Biochemist: The target is a bAvd-like domain-containing protein from Gammaproteobacteria: MNQEDLQIRLKVEEMIHYGYAALRQFPKSEKHVLSAEIRQCMYRILRLVIVCNRRYYKKTTMQDLDSELDLLRSLVRLSKELGFLPFKQYEVWSRHNDQIGRYLGKWMQWMKQEAARRQAVSKGQGR

The starting minibinder is: MRDPREELDELLRLAARAYRKVGARGLLREVVRAFVAGTRSGIARFVRSRAFRRLRRFLERLLR

A model of the two together, with the target as the first chain:
């Protein structure tokens, strides 16, 4: 029943594949600072998607995932501004991240609707 | 609406300019780590924080 979580995981994996290739082009001197932070951020996003799929209570994990995605957007933009990332690659990577954000938004919306549905059923039973 | 994210984008441009001018790896490391910590606490909260203002002023001084 979690089509949104399957789709978001697949999109995150596609993004990581692209980001790994882009990071290989970064100056060697930056592999321990910016490149390392981006790698950790990408893998934390994947971990959060996996954890979110396994948890019953997802709200905190979804908030962490949303925040981590915002961080990744910022680090990718910084990489472009520093000249480590060509504009075309920045565009492609940003498109991956925006797509993940849209899937996350749909997933959060579905969770809100499911919670409202459960509340309505509970009230409809009478007390 | 776009205010916190525009504030963040401005800081990122300042950081990039400062790094190109000064070139110090220690500067980049410090800026990135502060940025990561701040952003994880929440972008809107970060851009309103004293840490953000101090970082912005520091970068502006480097560019003078």
């Amino acid at each position: 029943m979690n089509q949104e979580d399957l789709q978001i995981r697949l999109k995150v994996e596609e993004m990581i594949h692209y980001g790994y290739a882009a990071l290989r082009q970064f100056p060697k001197s930056e592999k321990h600072v910016l490149s390392a932070e981006i790698r950790q951020c990408m893998y934390r996003i994947l971990r959060l998607v996996i954890v979110c799929n396994r948890r019953y209570y997802k709200k905190t994990t979804m908030q962490d995932l949303d925040s981590e995605l915002d961080l990744l957007r910022s680090l990718v933009r910084l990489s472009k501004e520093l000249g480590f990332l060509p504009f075309k690659q920045y565009e492609v990577w940003s498109r991956h991240n925006d797509q993940i954000g849209r899937y996350l938004g749909k997933w959060m919306q579905w969770m809100k609707q499911e919670a409202a549905r459960r509340q309505a059923v509970s009230k409809g039973q009478g007390r | 609406m776009r205010d916190p994210r525009e504030e963040l984008d401005e800081l990122l441009r300042l950081a990039a300019r400062a790094y190109r001018k000064v070139g110090a790896r220690g500067l980049l490391r410090e800026v990135v780590r502060a940025f990561v910590a701040g952003t994880r606490s929440g972008i809107a909260r970060f851009v309103r924080s004293r840490a953000f203002r101090r970082l912005r002023r520091f970068l502006e001084r480097l560019l003078r």

Structural biologist: Every structure and every effect on binding here is a computed prediction, not a measurement.

Biochemist: The first round mutates the binder's V36, which rests against target L71. Gain, loss or no change from V36A?

Structural biologist: No real change is predicted, so the starting design stays. A36 touches target E37 and L71, and binder R40 gains a salt bridge to E37. Valine's extra bulk seems dispensable.

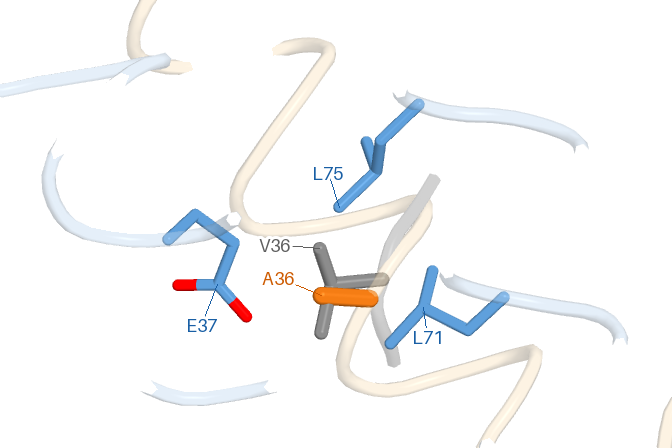
V36A beside target E37, L71 and L75, with the old side chain gray, the new one orange and target residues blue. The close-ups each come from a single predicted structure, whose polar contacts are dashed; only those that persist from model to model count as bonds in the text.

Biochemist: Binder D9 forms a salt bridge with target R77. Does D9L make a stronger binder, a weaker one, or neither?

Structural biologist: A far weaker one, by prediction. The variant has no reliable placement on the target, plausibly because leucine cannot pair with arginine's charge.

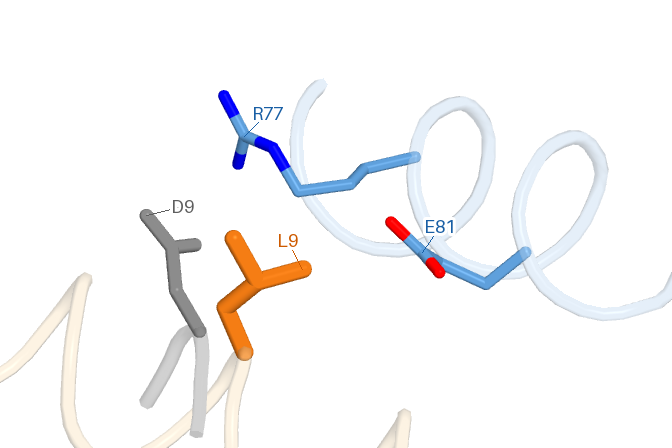
D9L overlaid on the earlier pose, with target R77 and E81.

Biochemist: Next come D9Y, R20S, R29L and V36Y. On the target, D9 pairs with R77, R20 hydrogen-bonds to the E81 backbone, R29 touches V33 and V36 touches L71. Does this variant hold on more tightly?

Structural biologist: Seemingly not; its predicted grip loosens, and its position becomes uncertain. Losing those polar links could be responsible, though no single mutation can be blamed.

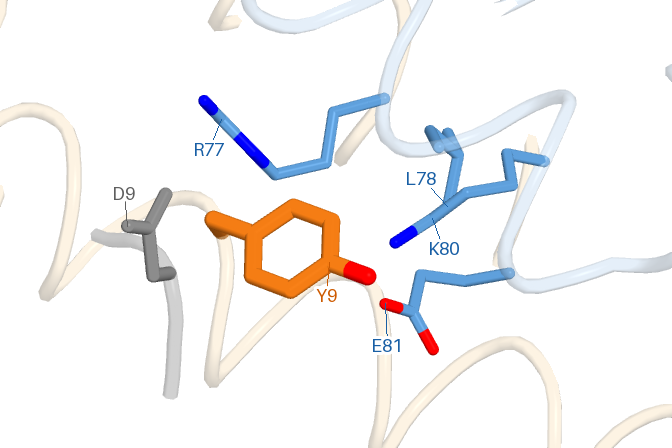
D9Y overlaid on the earlier pose, with target R77, L78, K80 and E81.

Biochemist: Binder R2 has no lasting contact, L12 lies against target S74, R77 and L78, R25 grazes target S29 and E30, and V36 meets target L71. With R2P, L12A, R25Q and V36S, is binding tightened or loosened?

Structural biologist: Seemingly neither, as modelled, so none is kept. A12 retains only target L78, but Q25 hydrogen-bonds to target E30, while S36 and binder R40 both engage target E37. These polar links may offset the lost packing.

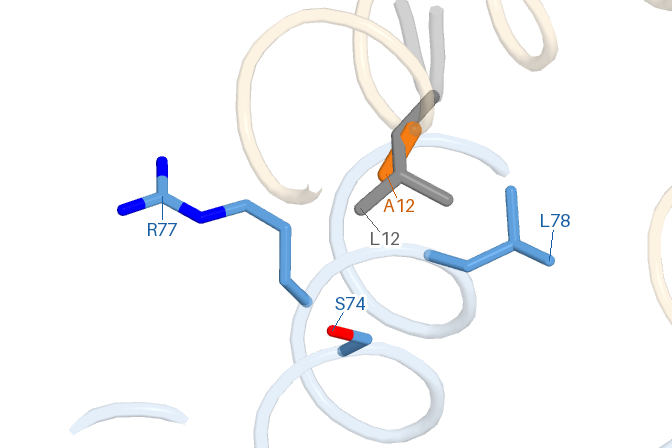
L12A with target S74, R77 and L78.

Biochemist: Binder R5 pairs with target D70, near the like-charged R73. D9 pairs with target R77, R29 touches target V33, and R33 has no regular partner. Are R5D, D9A, R29H and R33Q together positive, negative or null for affinity?

Structural biologist: Strongly negative, the prediction says, with no convincing complex. Both salt bridges lose their binder partner, and D5 would probably repel target D70.

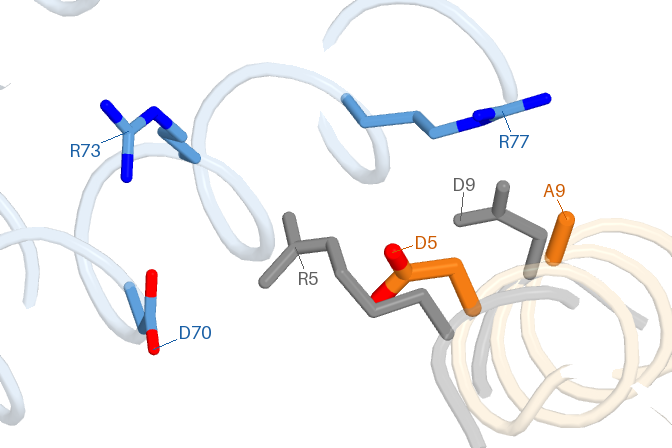
R5D and D9A with target D70, R73 and R77.

Biochemist: Now R5E, L12A, R13I and R25L. On the target, R5 pairs with D70, L12 covers S74, R77 and L78, R13 brushes E81, and R25 brushes S29 and E30. Gain, loss or no change?

Structural biologist: A large computed loss, without a dependable pose. L12A is tolerated in the earlier combination, so I suspect the charge reversal facing target D70, although this round doesn't isolate it.

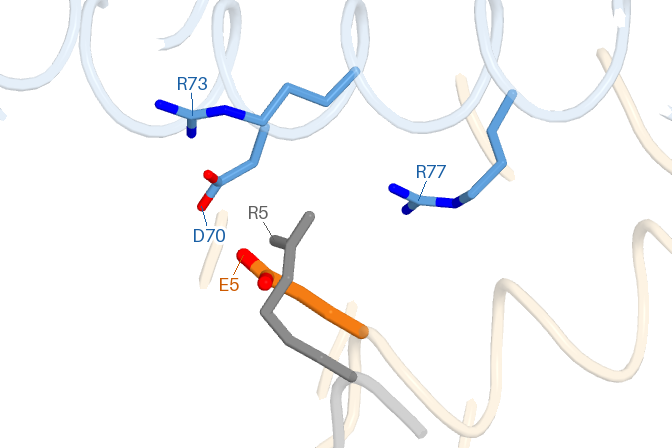
R5E with target D70, R73 and R77.

Biochemist: D9E keeps the charge that pairs with target R77. Which bin: stronger binder, weaker binder or no change?

Structural biologist: Predicted to be much weaker, with no clear docking position. Glutamate is just one methylene longer, which suggests that this site depends on geometry as well as charge.

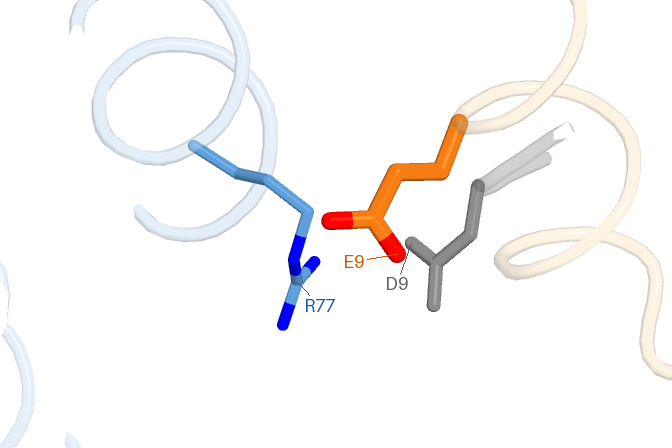
D9E overlaid on the earlier pose, with target R77.

Biochemist: Take R5K, D9E, Y19L and F35R. R5 and D9 bridge to target D70 and R77, Y19 hydrogen-bonds to target E30 and touches L82, and F35 skims target L71. Is the hold tighter?

Structural biologist: Seemingly not; the modelled grip loosens sharply, leaving no trustworthy arrangement. D9E alone already does great damage, so we learn little about the others.

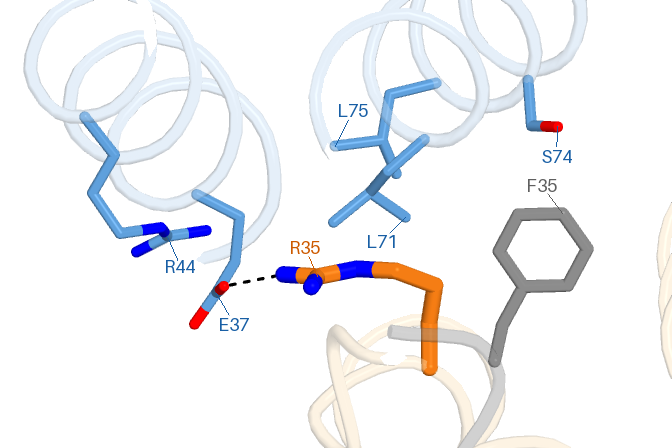
F35R with target E37, R44, L71, S74 and L75.

Biochemist: On the target, binder L8 grazes S74, A16 sits against E81 and L82, Y19 meets E30 and L82, and V36 meets L71. Do L8Q, A16E, Y19Q and V36T tighten binding or loosen it?

Structural biologist: They loosen it greatly, by the look of the prediction, and the placement is unresolved. One possible cause is E16 pushing a negative charge against target E81.

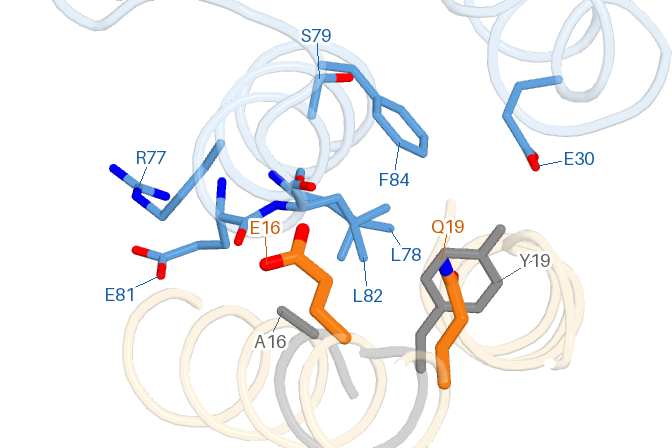
Y19Q and A16E overlaid on the earlier pose, with target residues including E30, E81 and L82.

Biochemist: Binder R13 only brushes target E81. How would you rate R13N for affinity: positive, negative or null?

Structural biologist: Null, most likely, as computed. N13 still brushes E81, and binder A16 loses touch with target L82. Neither the arginine nor that contact appears to matter much.

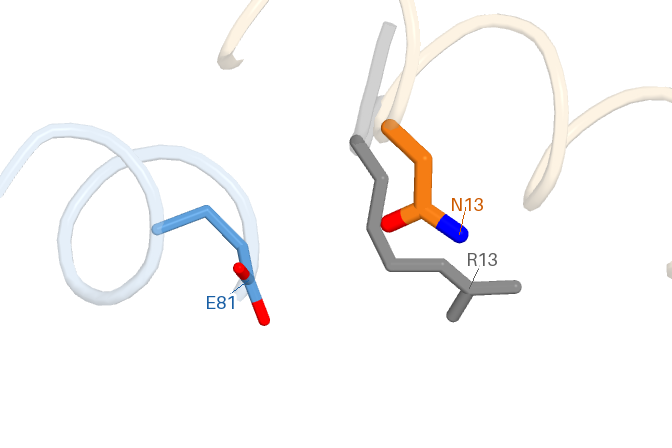
R13N with target E81.

Biochemist: Then R5N, R13I, A16R and R25L. R5 bridges to target D70, A16 lies against target E81 and L82, and R13 and R25 make only glancing contacts. Gain, loss or no change?

Structural biologist: A large predicted loss, with no settled binding mode. Asparagine cannot make the salt bridge, and arginine may be too bulky at binder position 16; either could contribute.

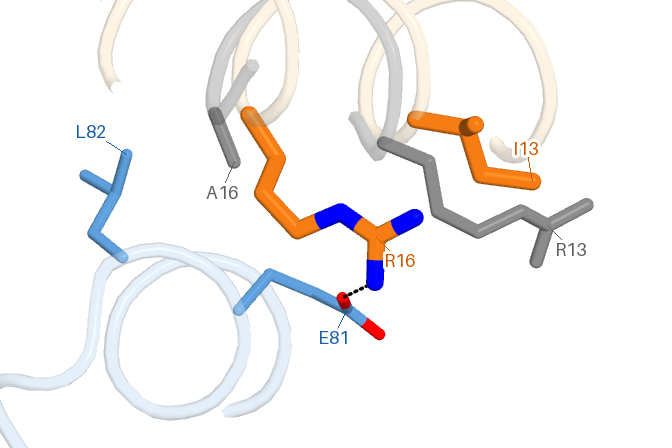
A16R and R13I with target E81 and L82.

Biochemist: Binder R40 pairs with target E68 and leans on L71, close to the target's positive R44. Does R40S belong under stronger, weaker or unchanged?

Structural biologist: Weaker, in the prediction, and its pose is doubtful. Serine is short and uncharged, so the lost contacts may outweigh any relief from repulsion.

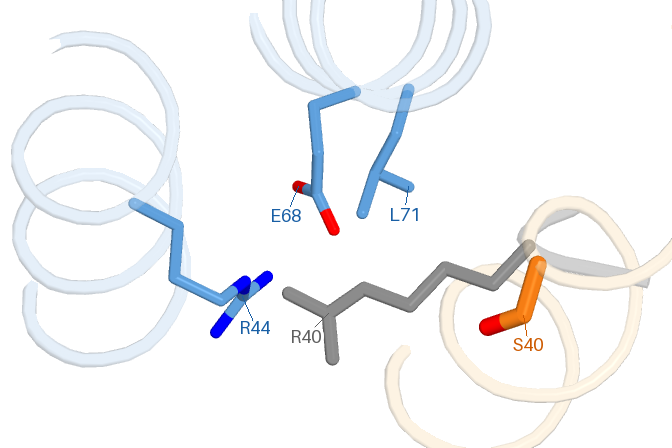
R40S with target R44, E68 and L71.

Biochemist: D9R replaces the aspartate paired with target R77. Does this variant hold on more tightly?

Structural biologist: Seemingly not; its computed grip is far looser, and it cannot be placed reliably. Like charges would now face each other and probably repel. The starting sequence remains the best design so far.

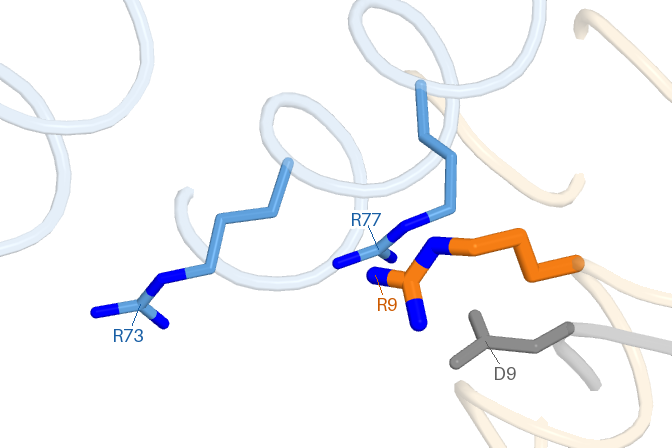
D9R overlaid on the earlier pose, with target R73 and R77.

Biochemist: Consider R2P, L12I, Y19F and T39M. R2 has no stable contact. On the target, L12 covers S74, R77 and L78, Y19 meets E30 and L82, and T39 touches L71. Tightened or loosened?

Structural biologist: Greatly tightened, by the look of the prediction, and all four carry forward. I12 adds target E81 to its contacts, and M39 spans target D70 and L71. F19 keeps target L82 but gives up the hydrogen bond to E30. Binder A16 loses L82, and binder R40 loses its bridge to E68. Better nonpolar packing may explain the gain, but the credit belongs to the set.

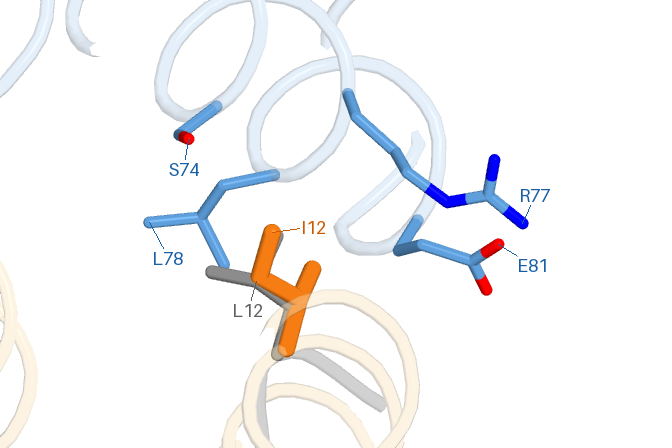
L12I with target S74, R77, L78 and E81.

Biochemist: In that design, I12 nestles against target S74, R77, L78 and E81. Rate I12R as positive, negative or null for affinity.

Structural biologist: Strongly negative, as predicted, so isoleucine stays. R12 reaches the same residues but brings its charge near target R77. Binder D9 loses its packing against R77, and binder L28 loses target L82. Repulsion probably outweighs binder R40's renewed contacts with target E68 and L71.

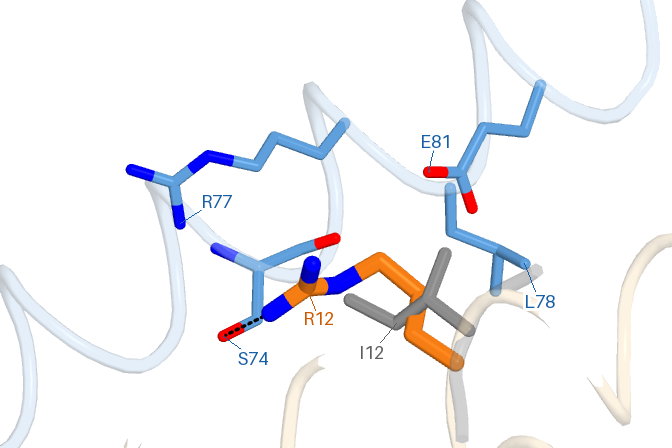
I12R with target S74, R77, L78 and E81.

Biochemist: In the best design so far, F35 presses against target S74 and L75. Gain, loss or no change from F35L?

Structural biologist: A predicted gain, and it is kept. L35 only skims target L71, L75 and L78, so the contacts don't explain the improvement. Perhaps a smaller side chain lets the helices settle together more comfortably.

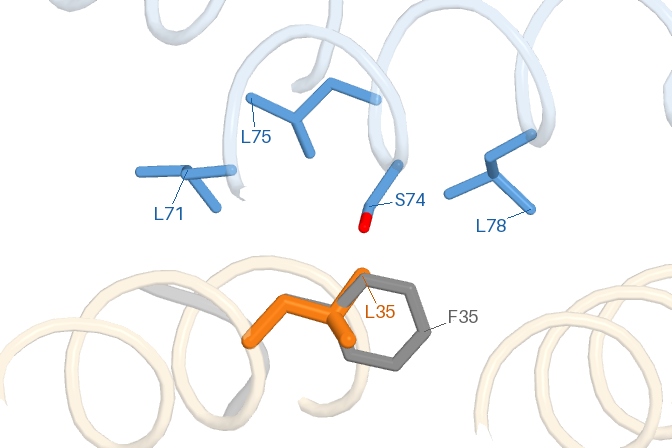
F35L with target L71, S74, L75 and L78.

Biochemist: On top of that come A16M, F19L, V32H and G42Q. On the target, A16 touches E81, F19 touches L82, V32 lies against V33 and E37, and G42 grazes S67. Does the variant hold on more tightly?

Structural biologist: Seemingly not; the expected grip is much looser, with no credible pose, so these are dropped. Larger residues at binder positions 16 and 32 may crowd the interface, or the loop may need its glycine. The effects can't be separated.

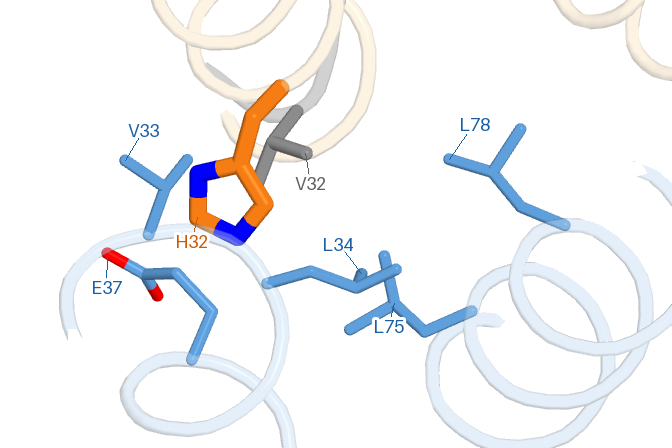
V32H overlaid on the earlier pose, with target V33, L34, E37, L75 and L78.

Biochemist: Which design comes out best overall?

Structural biologist: The one carrying R2P, L12I, Y19F, F35L and T39M, predicted to bind far better than the start: MPDPREELDELIRLAARAFRKVGARGLLREVVRALVAGMRSGIARFVRSRAFRRLRRFLERLLR

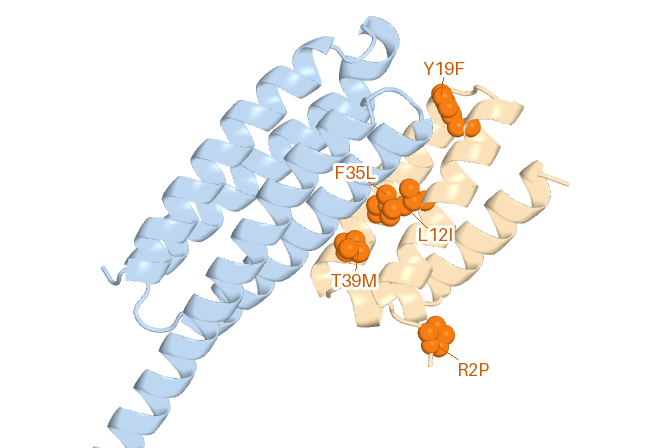
The whole final complex, with the target pale blue, the binder pale orange and side chains that differ from the start as orange spheres.

Biochemist: So what does this target want from a binder?

Structural biologist: The predictions favor nonpolar packing flanked by specific charge pairs. Keep binder D9 opposite target R77, since even glutamate fares badly there. Keep binder R5 opposite target D70 too, though that evidence comes only from combined mutations.

For packing, they favor I12 against target S74, R77 and L78, F19 against target L82, and M39 against target D70 and L71, all introduced together, plus leucine over phenylalanine at binder position 35. Binder A16 and R20 meet target E81, binder R29 and V32 meet target V33, and binder I43 meets target D70. Binder positions 13 and 36 look more forgiving, accepting asparagine and alanine respectively.

The predictions argue against arginine at binder positions 9 or 12, near target R77, and against serine at 40, at least in the starting design. More tentatively, avoid an acid at binder position 5 and a large side chain at 16.